Scientist: The surface this binder covers takes in a helix, a neighbouring strand and a proline- and arginine-rich stretch of the target, a BMP family ABC transporter substrate-binding protein from Streptomyces.

The target sequence is: MAAALAVVAGVVLFPGEESGPPDSRAREYRDVNSCLLTGEQGISAGTPAAPVWAGMQKASLETRTRVSYVPVMGQQSVQNALPHLNSLLQRRCGVVVAVGDSQVEAARSEAGSHRAIRFVVVAGPEGAKSDGKAAHGTPANMTVVTETGEGLEKRIARIIREATPMGG

The starting design, a 77-residue minibinder, is: MSKIDIFYEKYKKGLNEEELKLLKIVYKYLKKYPDKESIEKINHFIWSDLGIQDEKLQMFLNQIFLDVSEYLDYYNQ

The predicted pose of the binder on its target:
């Protein structure tokens, strides 16, 4: 009477992106986000964060991880940067990049409390003063980056690519 | 209909007003420069020009670029 066809979970051998165009918006992103904390000017062209953001976007496209940023609005102080950093950390960040003296110091103060997160601090021209003491007390989950311009962009992209669990 | 037009027509379904506005901006630039090499430049330009700070819209804009990049990878063999 009834040949019950057990529906095999067609777990196909993942024809994936080769079964035709991917269904837009149905695909899951990777669970790891790369997050950026900037000063008041955000990612605008000509700012210290602009090349950082460009590197993050490049890595995002290569690794299929999301990127986002939060600018610290108003007074550029560690006290003001900390609540902005804490807000950013709620975005499931696997990597947090900080640009600007106050942002770098906030990241340095929080890195010990978030050991699963890779912190990257940019000691460019604006951060050069803190870079003079960065090696002293650098948390184990923190990387200090001193490149600028295109070198900074490339270094950031490489760090994020290497931090992504794709193995590649 | 171009590959970008097909992507846009499928992608726009179910979007709210703010999301659709963002998609239309990306679509306008991708129609003019529909190749994979242009995606990174368009992405950087739109993020810098619009200055979006709303978390949900940032995530959506990021999603658009990831999805269109994968879409074009399929056709750009």
């Amino acid at each position: 009477m009834a040949a019950a066809l057990a529906v095999v979970a067609g777990v196909v051998l993942f024809p994936g992106e080769e079964s035709g165009p991917p269904d837009s918006r149905a695909r899951e992103y990777r669970d790891v986000n790369s997050c950026l904390l900037t000063g008041e000017q955000g990612i605008s062209a000509g700012t210290p964060a602009a090349p950082v953001w460009a590197g993050m976007q490049k890595a995002s496209l290569e690794t299929r991880t999301r990127v986002s940023y939060v600018p610290v609005m108003g007074q550029q102080s560690v006290q003001n940067a900390l609540p902005h950093l804490n807000s950013l950390l709620q975005r499931r960040c696997g990597v947090v990049v900080a640009v600007g003296d106050s942002q770098v110091e906030a990241a340095r103060s929080e890195a010990g409390s978030h050991r699963a997160i890779r912190f990257v601090v940019v000691a460019g021209p604006e951060g050069a003063k803190s870079d003079g003491k960065a090696a002293h007390g650098t948390p184990a989950n923190m990387t200090v980056v001193t490149e600028t311009g295109e070198g900074l962009e490339k270094r950031i992209a490489r760090i994020i690519r290497e931090a992504t669990p794709m193995g590649g | 209909m171009s590959k970008i037009d097909i992507f846009y027509e499928k992608y726009k379904k179910g979007l709210n007003e703010e999301e659709l506005k963002l998609l239309k901006i990306v679509y306008k630039y991708l129609k003019k420069y529909p190749d994979k090499e242009s995606i990174e430049k368009i992405n950087h330009f739109i993020w810098s020009d619009l200055g979006i700070q709303d978390e949900k819209l940032q995530m959506f804009l990021n999603q658009i670029f990831l999805d269109v990049s994968e879409y074009l990878d399929y056709y750009n063999q």

How are its mutants judged?

Colleague: Each is compared with the incumbent, the best design so far. Every structure and outcome comes from a computed prediction of the interface, not a measurement. Residues are the binder's unless I assign them to the target.

Scientist: What do Q58Y and Y74L do together?

Colleague: That mutant ranks far lower. Q58 hydrogen-bonds to target R91 and the backbone of target Y69, while Y74 rests on target G20 and P21. The mutant cannot be placed reliably, so its contacts are unknown.

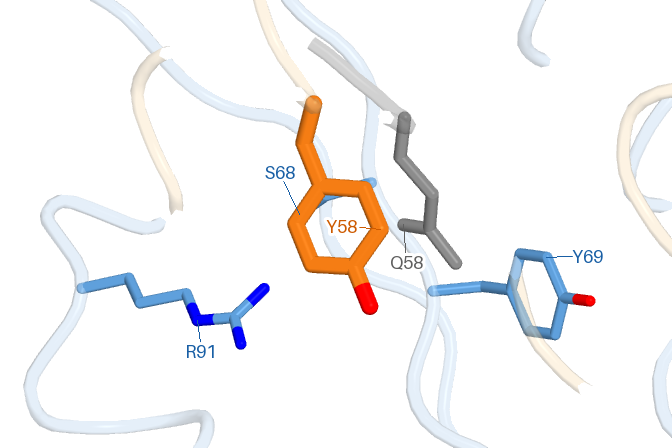
Q58Y near target S68, Y69 and R91, with the old side chain gray, the new one orange and target residues blue. These views use one predicted model apiece and draw its polar contacts as dashes; only those that persist from model to model count as bonds in the text.

Scientist: And I52L with N62Q?

Colleague: The modelled interaction gets weaker. L52 preserves the backbone hydrogen bond to target Y69. Q62 still bonds to the backbone of target V67 but loses target S60, so the longer amide may fit less well.

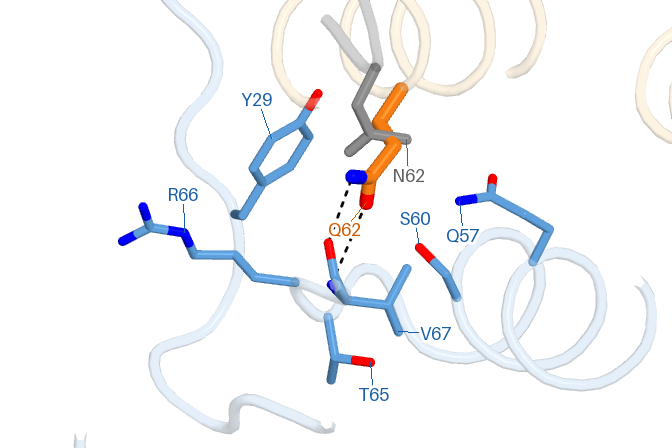
N62Q beside target S60, R66 and V67.

Scientist: What about N62E and E70S?

Colleague: They rank much lower, with no dependable placement. Glutamate cannot donate a hydrogen bond as asparagine can, and serine cannot replace E70's salt bridges to target R27 and R64. Either could matter.

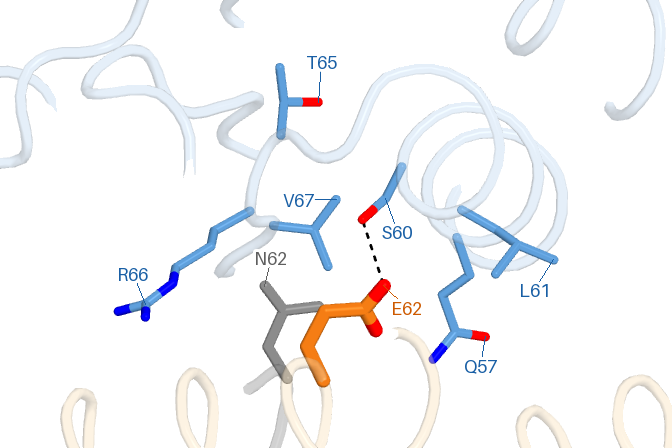
N62E near target S60 and V67.

Scientist: Suppose N62Q comes with F7W?

Colleague: This ranks lower. Either aromatic at position 7 only grazes target S24, while Q62 again lacks the bond to target S60. The shared replacement, N62Q, is the likelier cause.

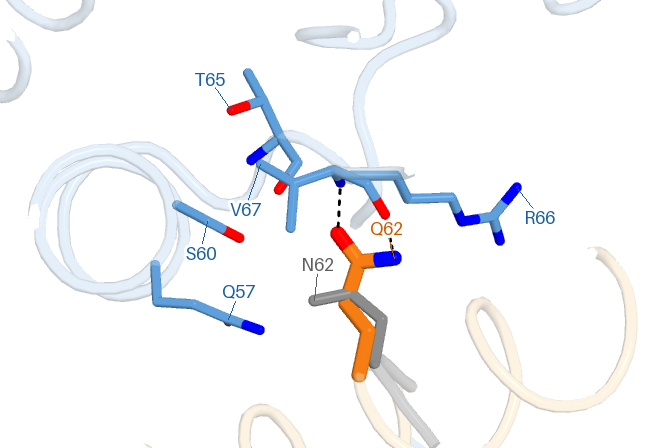
N62Q among target Q57, S60 and V67.

Scientist: How do E55Q and D67M fare?

Colleague: They weaken the modelled interaction. Q55 touches target R91 without the salt bridge, and position 67 stays marginal. The binder also shifts, losing contacts with target S24, R25 and L61, so blame is hard to assign.

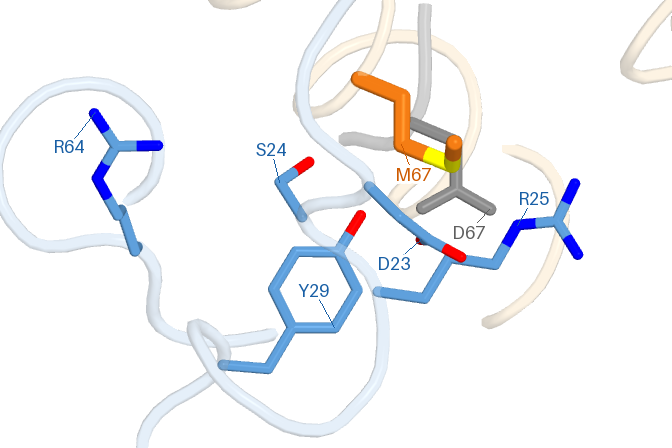
D67M near target S24, R25 and Y29.

Scientist: And N43S with Q63R?

Colleague: This mutant ranks higher and becomes the incumbent. S43 retains the hydrogen bond to target Q57. R63 stays against target Y29 and reaches target R25, while the backbone bond to target Y29 passes from position 63 to D67. Arginine's reach may outweigh its closeness to positively charged target R66, though neither replacement is isolated.

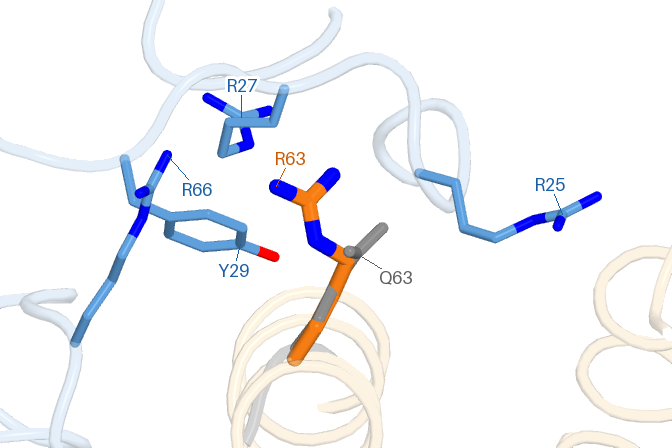
Q63R with target R25, R27, Y29 and R66.

Scientist: What follows from W47Y and Q53E?

Colleague: The modelled interaction gets weaker. W47 spans target I43, W53, Q57 and Y69, whereas the smaller tyrosine keeps only target I43 and W53. Position 53 also largely leaves target P71. Reduced coverage is a plausible reason.

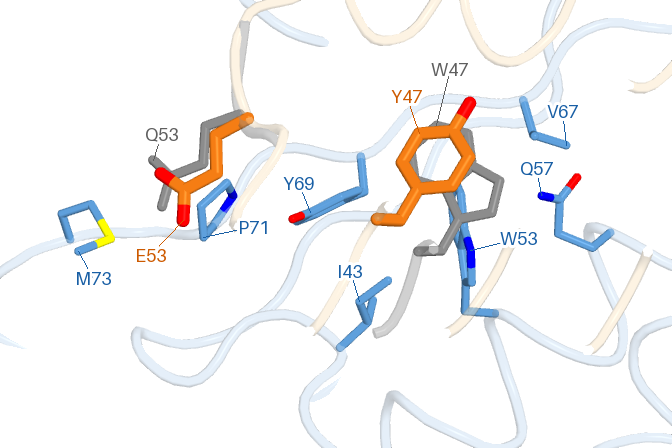
W47Y and Q53E by target I43, W53, Y69 and P71.

Scientist: What about H44Y and E55F?

Colleague: The modelled interaction gets stronger, and both carry forward. Y44 lies on target A54, as histidine does. F55 gives up the salt bridge but covers target S68 and R91, and Q58 and M59 also engage target S68. An aromatic face can lie along arginine, which may compensate for the lost charge.

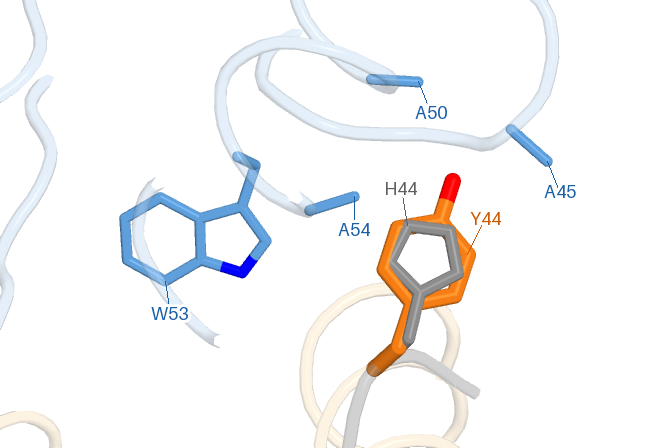
H44Y near target W53 and A54.

Scientist: And E40Q with L66M?

Colleague: That pair ranks lower. Q40 loses the incumbent's salt bridge to target K58, and M66 moves toward target T65 and R66. Both leave target L61, possibly exposing a useful hydrophobic patch.

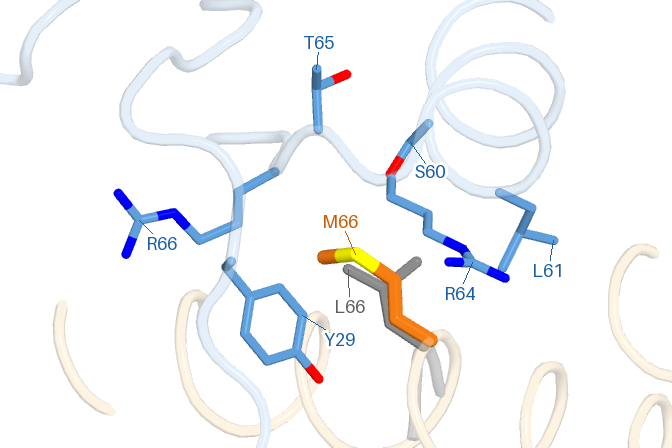
L66M among target Y29, L61, R64 and R66.

Scientist: How about E40W and Y44F?

Colleague: The modelled interaction gets much weaker. W40 still touches target K58 and L61 but has no salt bridge, and F44 stays on target A54. Elsewhere, Q58 loses its hydrogen bond to target S68. These changes don't clearly explain so large a drop.

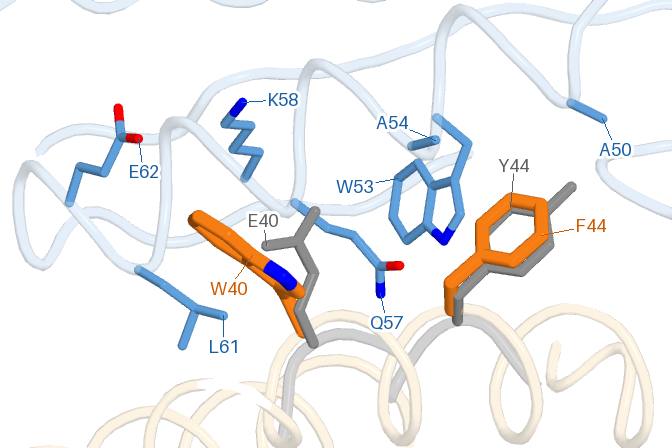
E40W and Y44F by target A54, K58 and L61.

Scientist: What do L66Y and D67R do?

Colleague: The mutant ranks far lower, and its position on the target is uncertain. L66 nestles among target Y29, L61 and R64, and D67 hydrogen-bonds to target Y29. Tyrosine may crowd that space, while arginine brings positive charge to an already basic region.

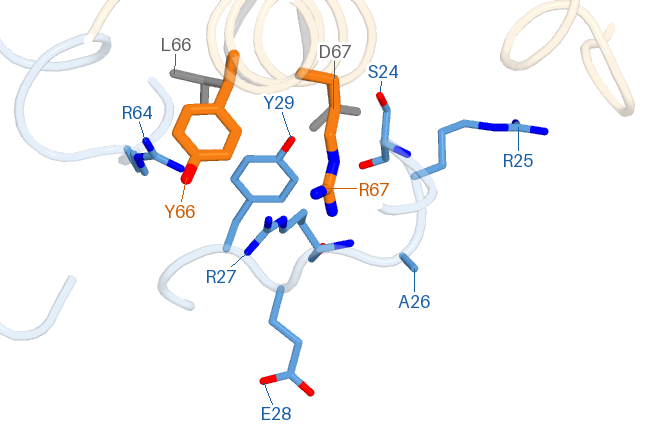
L66Y and D67R laid onto the earlier design's pose, near target S24, Y29 and R64.

Scientist: And Y44L with S48T?

Colleague: It ranks higher, making it the new incumbent. Leucine keeps the contact with target A54. T48 trades a hydrogen bond to the backbone of target A45 for contact with target I43, which plausibly suits threonine's extra methyl group. The credit belongs to the pair.

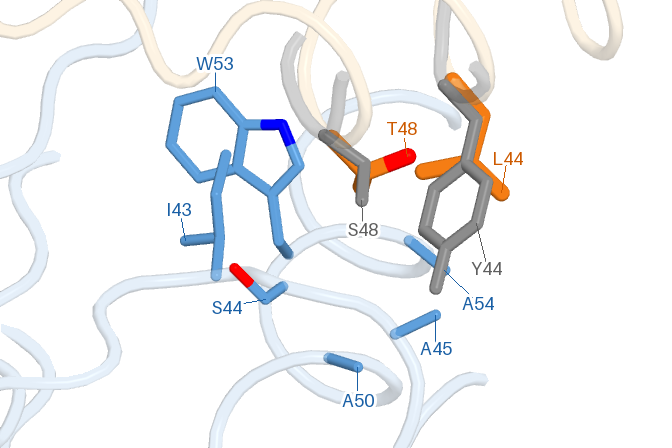
S48T and Y44L beside target I43, A45 and A54.

Scientist: What happens with F55M and E70D?

Colleague: A weaker modelled interaction results. M55 keeps target R91 but loses target S68. The shorter D70 still pairs with target R64 but no longer reaches target R27, suggesting that length matters alongside charge.

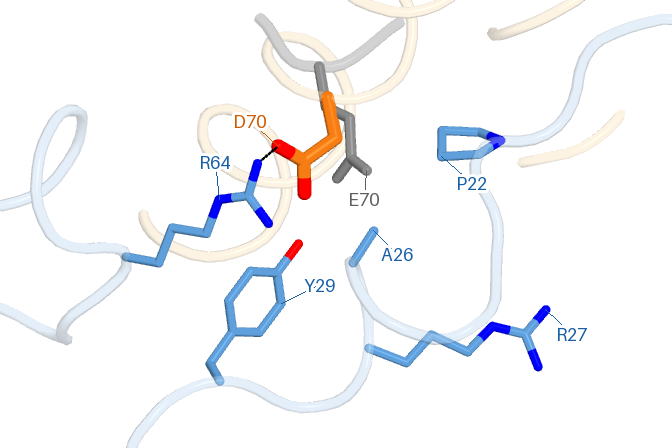
E70D near target R27 and R64.

Scientist: And N62D with L66W?

Colleague: They rank far lower. D62 bonds to target S60 rather than the backbone of target V67, W66 leaves target L61, and the binder shifts. A lost hydrogen-bond donor and added bulk could both contribute.

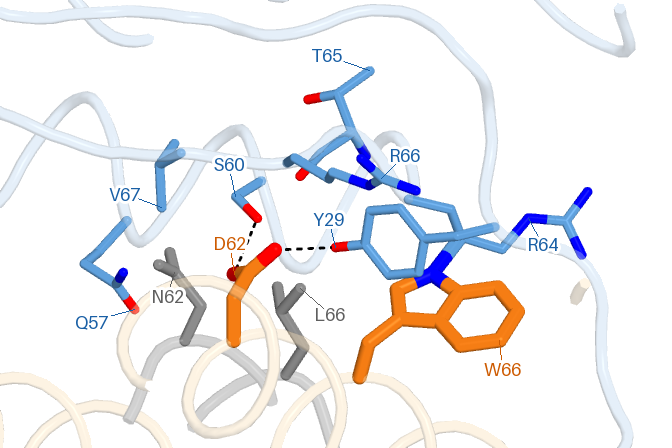
L66W and N62D among target Y29, S60, R64 and V67.

Scientist: How do Y11M and F55I compare?

Colleague: The ranking is about the same, so the incumbent stays. M11 loses tyrosine's contacts with target S24 and R25, and I55 touches only target R91. Since losing target S68 is tolerated here, E70D looks the likelier problem in its pairing with F55M.

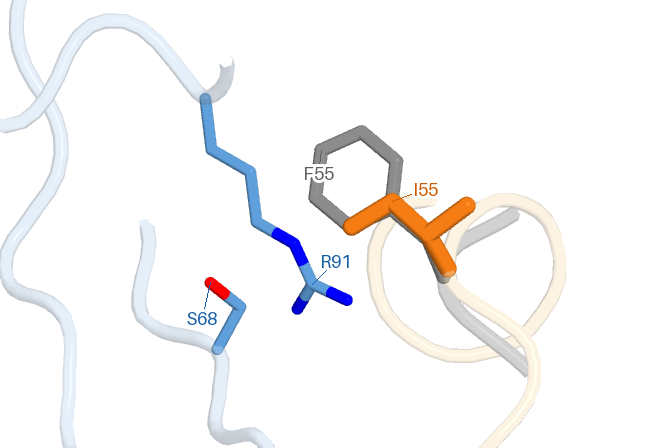
F55I beside target S68 and R91.

Scientist: What about Y11A and Q53M?

Colleague: The modelled interaction is essentially unchanged, and neither is kept. A11 makes no lasting contact, while methionine rests on target P71 as glutamine does.

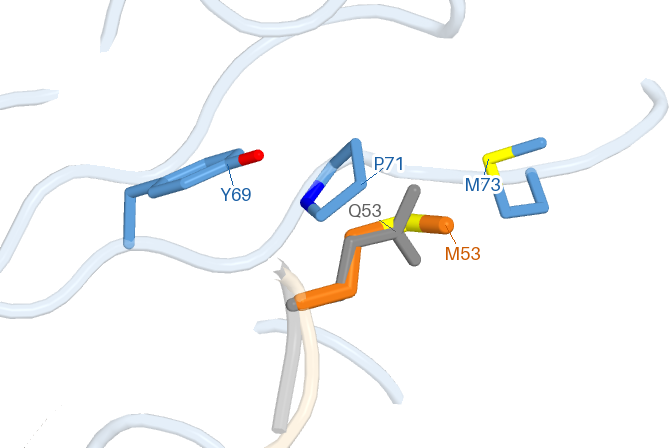
Q53M near target Y69, P71 and M73.

Scientist: And Y11M with L44Q?

Colleague: It ranks about level with the incumbent, which remains. M11 again disengages. Q44 stays against target A54 and adds a hydrogen bond to its backbone, with no evident net benefit.

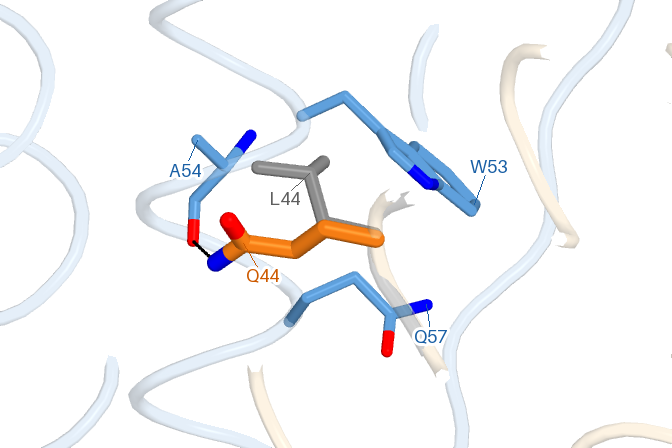
L44Q by target W53, A54 and Q57.

Scientist: Which design is best overall?

Colleague: The one carrying N43S, H44L, S48T, E55F and Q63R. It ranks far higher than the start, and its interface is predicted with confidence.

Its sequence is: MSKIDIFYEKYKKGLNEEELKLLKIVYKYLKKYPDKESIEKISLFIWTDLGIQDFKLQMFLNRIFLDVSEYLDYYNQ

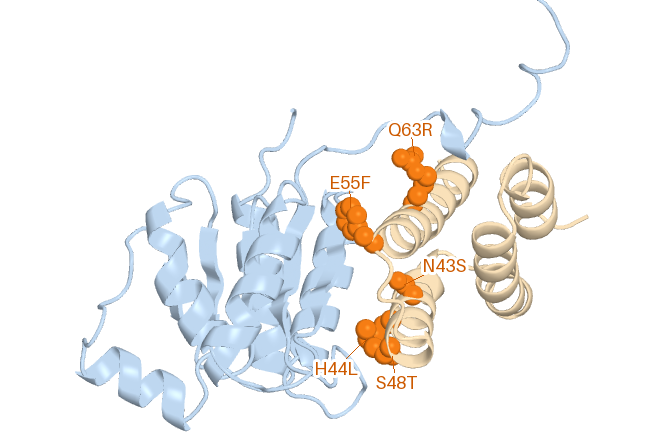
The final complex, with the target pale blue, the binder pale orange and side chains that differ from the start as orange spheres.

Scientist: What does this target want from a binder?

Colleague: The predictions favor an interface carried by the binder's third and fourth helices, although paired replacements make each preference an inference. On the third, they favor a broad aromatic, W47, across target I43, W53, Q57 and Y69, with T48 alongside, a small polar S43 at target Q57, and acidic E40 facing target K58.

On the fourth, the amides Q58 and N62 bond to the backbone of the target's strand. Leucine at 66 fits among target Y29, L61 and R64, and E70 is long enough to reach target R27 and R64. A hydrophobic residue such as F55 suits target R91, and R63 lies on target Y29. Positions 11 and 44 appear more tolerant.

The predictions disfavor lengthening or charging N62, putting bulky aromatics at 58 or 66, shrinking W47, removing the charge at 40, and shortening or neutralizing E70.